Student: Which surface of the target does this nanobody cover?

Tutor: It covers a patch of helices and adjoining loops on the EIIB type-1 domain of the N-acetylmuramic acid-specific PTS EIIBC component from Shigella dysenteriae serotype 1. The structures and binding effects here are a prediction model's presumably reasonable guesses, not measurements.

Student: Here are the sequences, each numbered sequentially, with no antibody numbering scheme.

Target: MAKEISSELLNTILTRVGGPGNIASCGNCMTRLRLGVHDSSLVDPNIKTLEGVKGVILTSDQVQVVFGPGKAHRATKAMSELLGEAPVQ

Starting binder: QLQLVESGGGLVQPGGSLRLSCEASGSIPSRYNSAWYRQAPGKQRELVAWIIGDILIGYADSVKGRFTISRDNAKNTVYLQMNSLRPEDTAIYYCAADTKPRSIKARHWGKGTPVTVSS

Folding the sequences together gives this model.
């Protein structure tokens, strides 16, 4: 069953956003995983090449990973579990 | 307050190895996340490796397979084993620890340890 958010994908996202300590918040909208970051200069812009990622939006304090509906929620849940934190709503 | 001291940097030939240590002291919480960053002259600081808890680990693509991060909780020390070193690994290596990930004020940095990979 394809469909799941792999641990390799999440580890790569964590690495490319500057590590778990650079994440200020983790949440989602319908189509996007939304990661607040403390230091945007640590973000690697090559996130868009990851499996299942349709796009990446970088702002001064967020990285938004476009997955599409359903997948964004699953990615947020999986990321929150890795971080040991509840998702921000 | 948490203090971090890096050690183990130095000059090494290409293909060589070094082990960096990051010893935590002071007010050490029972749990904190750690990471290694590096900064070469004239370049942005970049993440090298991170560790959450005892077994959650990640590496930058440029070091994967060559570097290993590990943690000894009894010694409050995080290690970075660097093998097959290349000239492009030359940088100041910084240890960071995060006692509360959502607070920038809870992030602590060491002073850095320089690594030079050169013939």
């Amino acid at each position: 069953m394809a469909k799941e958010i792999s641990s390799e994908l999440l580890n790569t996202i964590l690495t490319r956003v500057g590590g778990p300590g650079n994440i200020a918040s983790c949440g989602n909208c319908m189509t996007r995983l939304r990661l607040g970051v403390h230091d945007s200069s640590l973000v690697d812009p090559n996130i868009k090449t990851l499996e299942g990622v349709k796009g990446v939006i970088l702002t001064s304090d967020q990285v938004q990973v476009v997955f599409g509906p359903g997948k964004a929620h699953r990615a947020t849940k999986a990321m929150s579990e890795l971080l040991g934190e509840a998702p921000v709503q | 307050q948490l203090q971090l001291v890096e050690s183990g940097g130095g000059l090494v030939q290409p293909g060589g190895s070094l082990r960096l240590s990051c010893e935590a002291s002071g007010s050490i919480p029972s749990r904190y996340n750690s990471a290694w960053y590096r900064q070469a002259p004239g370049k942005q600081r970049e993440l090298v490796a991170w560790i959450i808890g005892d077994i959650l680990i990640g590496y930058a693509d440029s070091v994967k397979g060559r570097f290993t991060i590990s943690r000894d909780n009894a010694k409050n020390t995080v290690y970075l084993q660097m093998n097959s070193l290349r000239p492009e690994d030359t940088a100041i290596y910084y240890c960071a620890a995060d006692t509360k990930p959502r607070s920038i004020k809870a992030r602590h940095w060491g002073k850095g340890t320089p690594v030079t990979v050169s013939s």

How do they meet?

Tutor: The binder's W50, in CDR2, lies against the target's N11, L14 and P20 and hydrogen-bonds to T15. Framework residues reach the target's R16, G18 and L42, while CDR3 reaches its G21, H38 and E85. Each design mutates the template, meaning the best binder so far, and is compared with it.

Student: What do W50E and Y59V in CDR2 do?

Tutor: Predicted affinity is far lower, and the binder cannot be placed reliably. Y59 only grazes the target's T15, so the likelier cause is trading W50's ring for a charge beside the target's nonpolar L14 and P20, though neither mutation is isolated.

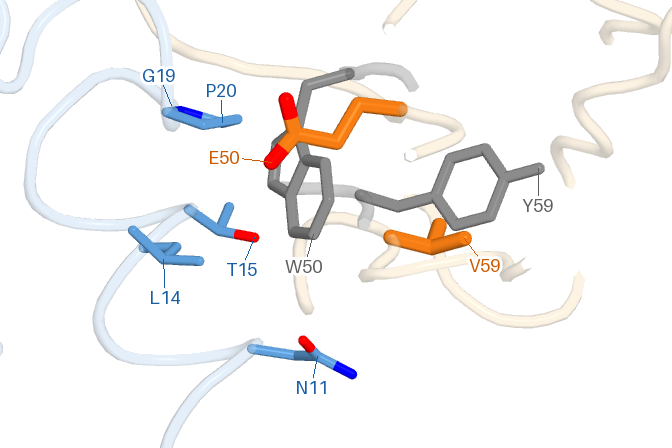
W50E and Y59V near target N11, L14, T15 and P20, with old side chains gray, new ones orange and target residues blue. These views use one predicted model apiece and draw its polar contacts as dashes; the description keeps to bonds found in a majority of the models.

Student: And G58K, also in CDR2?

Tutor: It gives much lower predicted affinity, with no dependable pose. The glycine just brushes the target's T15, and there may be too little room for a long lysine.

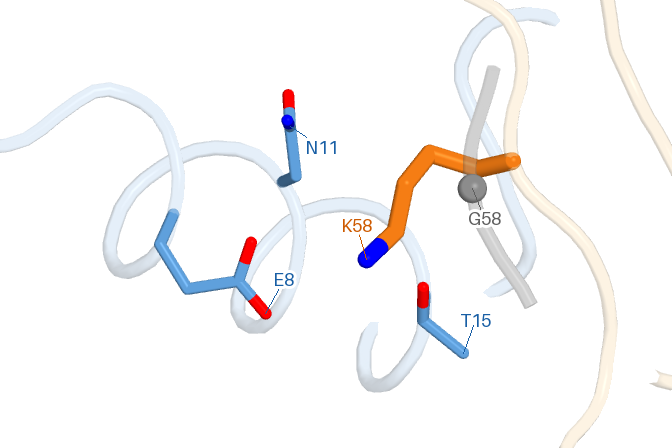
G58K beside target E8, N11 and T15.

Student: How about I55G in CDR2 with R107L in CDR3?

Tutor: Predicted affinity drops sharply, and the placement becomes uncertain. I55 has no stable contact, whereas R107 rests on the target's G21. Losing that contact or loosening CDR2 with glycine could be responsible.

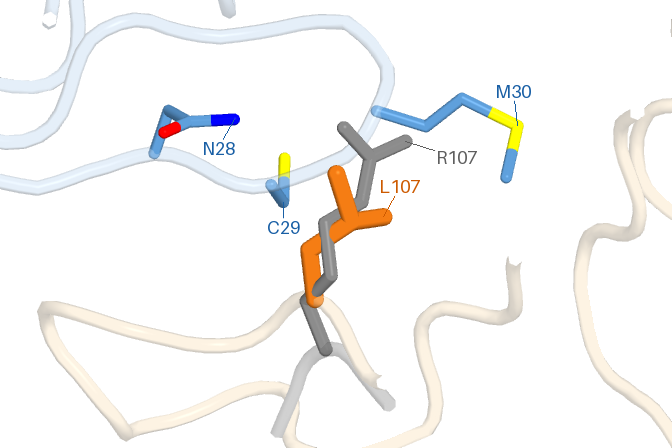
R107L with target N28, C29 and M30, the old binder overlaid on the new pose.

Student: What does W50S do alone?

Tutor: The predicted affinity is far lower, and no trustworthy pose emerges. Serine can hydrogen-bond but cannot span the target's N11, L14 and P20, which suggests that tryptophan's broad nonpolar surface matters.

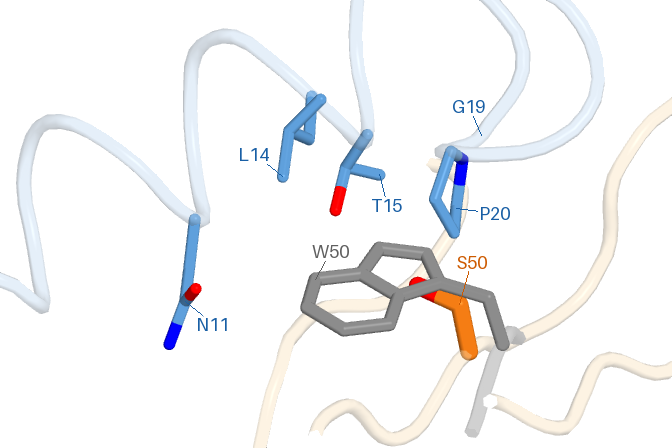
W50S facing target N11, L14, T15 and P20.

Student: And W50L with I104H and R107Y in CDR3?

Tutor: Predicted affinity is about unchanged, so the template stays. In a shifted pose, L50 covers the target's L14, G19 and P20 but loses the T15 hydrogen bond. Where I104 leaned on the target's H38, H104 hydrogen-bonds to I23, H38 and E85, and Y107 adds bonds to the target backbone at G18 and G21. These gains may offset the smaller side chain at 50.

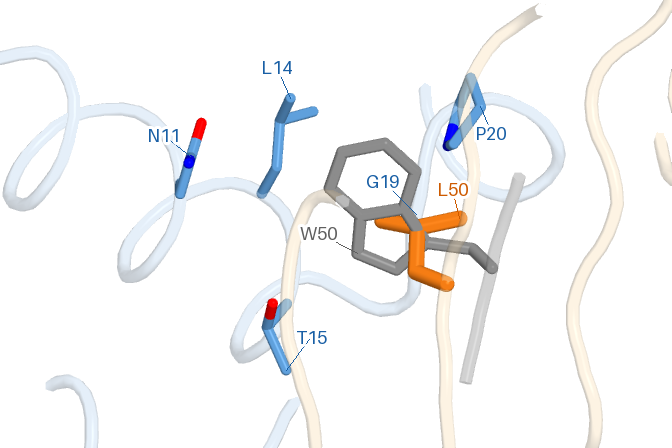
W50L facing target L14, T15, G19 and P20.

Student: What about P101V in CDR3?

Tutor: Predicted affinity is higher, and this becomes the template. The proline skims the target's E85 and the valine has no lasting contact, so contacts do not explain the gain. Removing proline's backbone constraint may let the loop settle better.

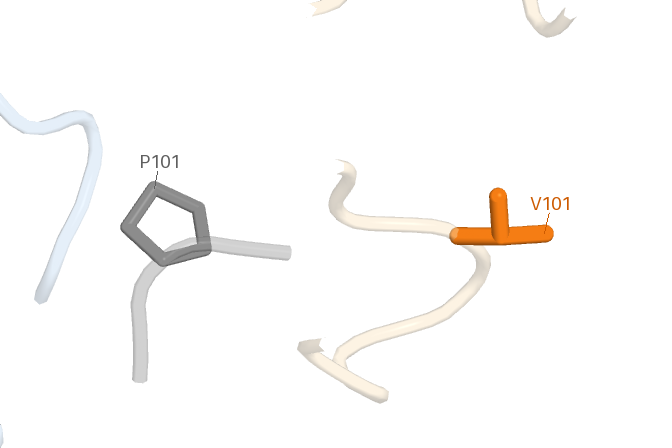
P101V, with the old binder overlaid on the new pose.

Student: What happens with D98G, K100L and K105R, all in CDR3?

Tutor: That design has far lower predicted affinity. Position 98 lets go of the target's G21, and 105 loses its salt bridge to E85. L100 trades lysine's hydrogen bond to the target's G84 for contacts around I23 and L83. The binder also shifts, breaking W50's bond to the target's T15. No single mutation can be blamed.

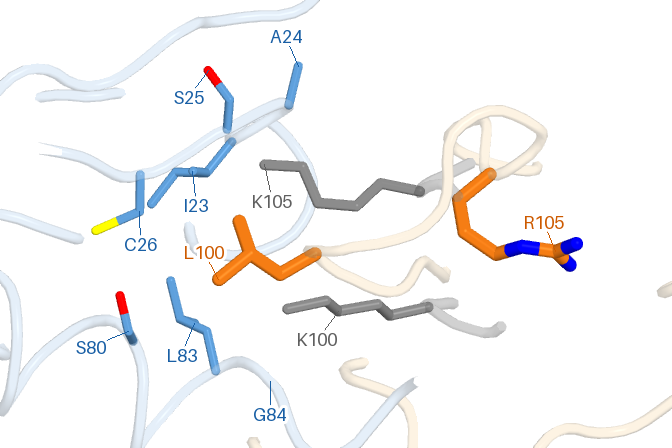
K100L and K105R near target I23, S25, L83 and G84, the old binder overlaid on the new pose.

Student: And Y32R in CDR1 with K105R?

Tutor: Together they give higher predicted affinity, and both enter the template. R32 grazes the target's G84, where tyrosine had no regular contact. R105 gives up the bridge to the target's E85 for light touches on P20, G21 and I23. These contacts leave the gain unexplained, but that bridge appears dispensable.

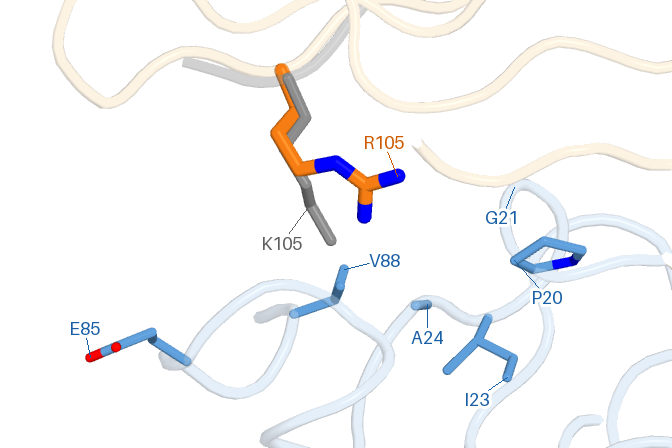
K105R near target P20, G21, I23 and E85.

Student: What about R31I in CDR1, G58N, and A106S in CDR3?

Tutor: Predicted affinity holds about level, and none is kept. Positions 31 and 106 have no persistent contact before or after. N58 hydrogen-bonds to the target's T15, but the binder's I57 loses its backbone bond to N11, perhaps an even trade.

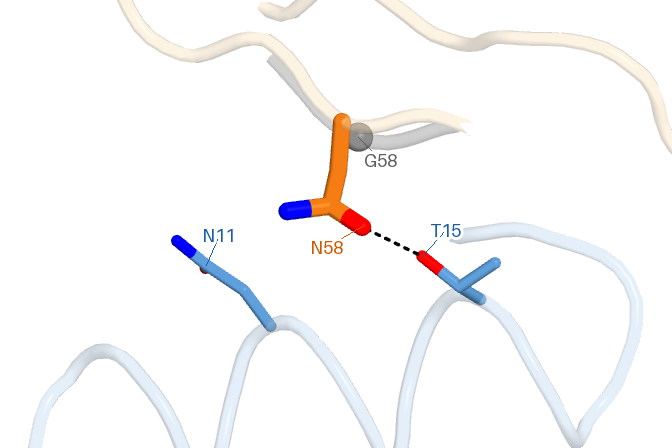
G58N beside target N11 and T15.

Student: And just R31I and G58N?

Tutor: Again predicted affinity is similar, so A106S seems to matter little. N58 touches the target's N11 and bonds to T15, while the binder's I57 again loses its backbone bond.

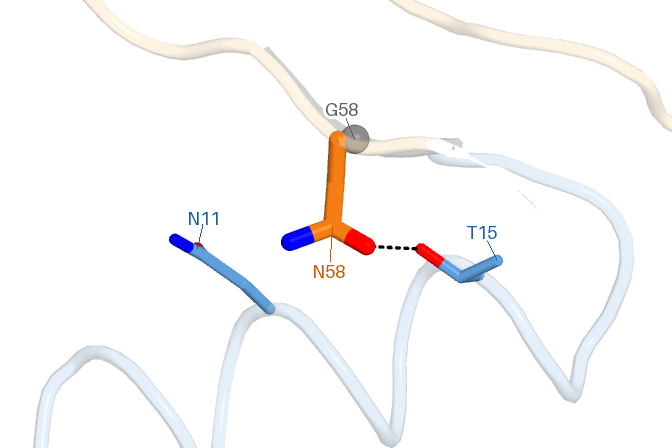
G58N with target N11 and T15.

Student: What does G58T do?

Tutor: It leaves predicted affinity far lower, with no reliable placement. Unlike asparagine, threonine branches right beside the backbone, which may crowd the target's N11 and T15 where glycine only brushes them.

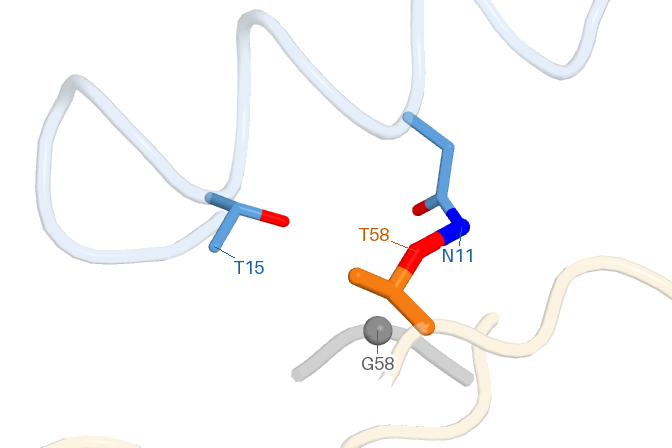
G58T beside target N11 and T15.

Student: How do W50L and I52F in CDR2 fare together?

Tutor: Predicted affinity is much lower, and the pose is uncertain. Both original residues lie on the target's P20. Phenylalanine may fit poorly there, or leucine may need the CDR3 mutations that accompany it in the earlier design.

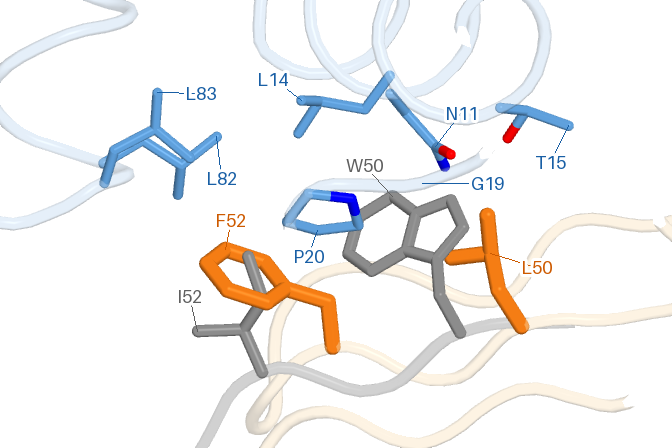
W50L and I52F near target L14, P20 and L82.

Student: And I52L with G58D?

Tutor: There is little change in predicted affinity, and the template stands. Position 52 moves from the target's P20 to L82, swapping nonpolar partners. Like asparagine, D58 bonds to the target's T15 while the backbone bond to N11 disappears.

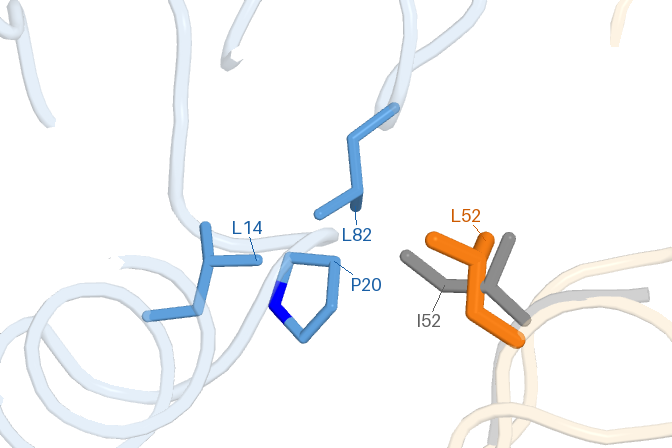
I52L among target L14, P20 and L82.

Student: What about R31I and G58N with D54S in CDR2?

Tutor: Predicted affinity stays roughly the same, so nothing carries forward. Positions 31 and 54 hold no steady contact, and N58 repeats its trade. The binder's R32 gains bonds to the target's L83, G84 and E85 without evident benefit.

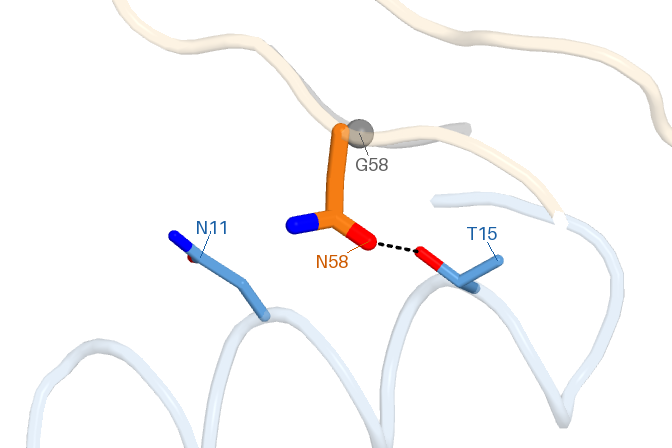
G58N next to target N11 and T15.

Student: And I57T in CDR2?

Tutor: It is about neutral for predicted affinity and is not adopted. The bond to the target's N11 survives, presumably because it uses the binder's backbone. Elsewhere, the binder's R31 gains a salt bridge to the target's E85, and its L56 leaves the target's L82.

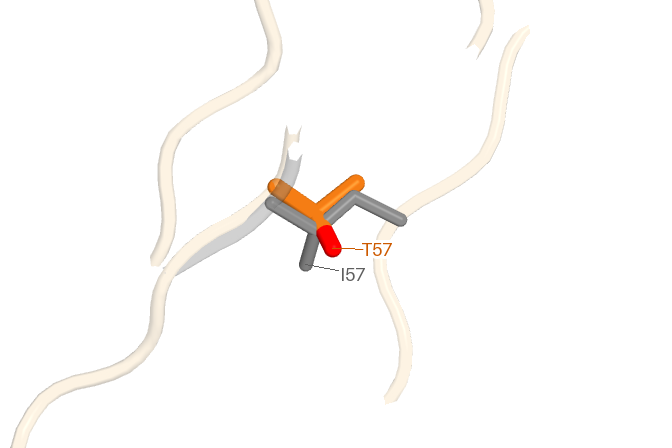
I57T on the binder.

Student: What about I52M, I57T and R105Y together?

Tutor: Predicted affinity is slightly higher, and all three join the template. Flexible M52 reaches both P20 and L82 on the target, where isoleucine reached only P20. Y105 replaces arginine's glancing contacts with a hydrogen bond to the target's G21 backbone and a seat against H38. T57 keeps its backbone bond. Positions 52 and 105 are plausible contributors, but neither is isolated.

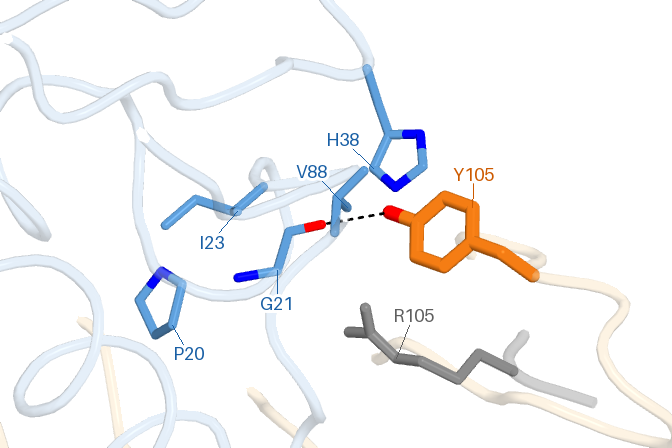
R105Y near target P20, G21, I23 and H38.

Student: And R31I with G58D?

Tutor: Predicted affinity is slightly lower, so the template stays. Position 31 still has no stable contact. D58 bonds to the target's T15, but the binder shifts, and its T57 and Y105 lose their bonds to the target's N11 and G21. Those losses may outweigh the new contacts.

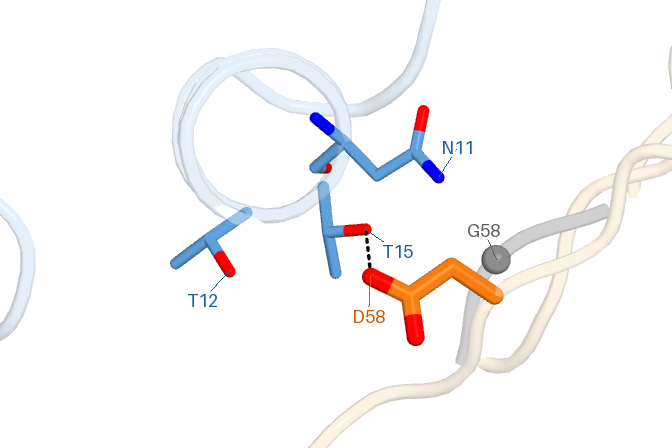
G58D beside target N11, T12 and T15.

Student: Which design is best overall?

Tutor: The one carrying Y32R, I52M, I57T, P101V and K105Y relative to the start. Its predicted affinity is far higher than the start's, and its interface is modelled with confidence.

Final binder: QLQLVESGGGLVQPGGSLRLSCEASGSIPSRRNSAWYRQAPGKQRELVAWIMGDILTGYADSVKGRFTISRDNAKNTVYLQMNSLRPEDTAIYYCAADTKVRSIYARHWGKGTPVTVSS

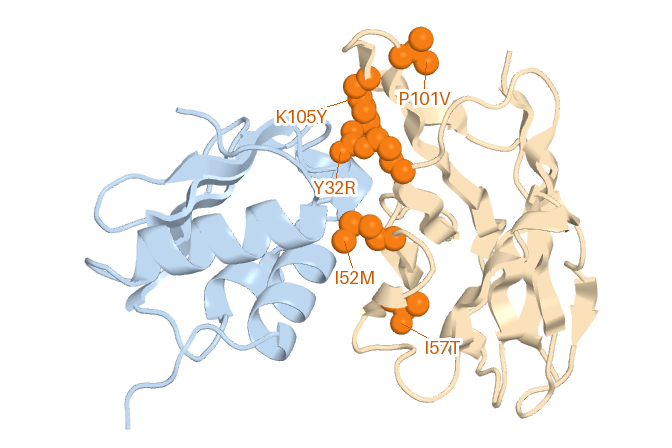
The final complex, with the target pale blue, the binder pale orange and side chains that differ from the start as orange spheres.

Student: So what does this target want from a binder?

Tutor: The predictions favor nonpolar cover over the target's L14, P20 and L82, supplied by tryptophan at binder position 50 and an aliphatic side chain such as methionine at 52. In CDR3 they favor valine over proline at 101, and the best design has D98, Y105 and R107 around the target's G21, with K100 bridging to E85. Its framework Y37, R45, L47 and D61 hold the target's T15, R16, G18 and L42, though no mutation tests them.

The predictions also favor keeping glycine at binder position 58, which preserves the backbone bond from 57 to the target's N11. Asparagine there is tolerated, and aspartate appears in neutral or slightly poorer designs. They argue against lysine or threonine at 58, and against a small polar or, probably, acidic side chain at 50.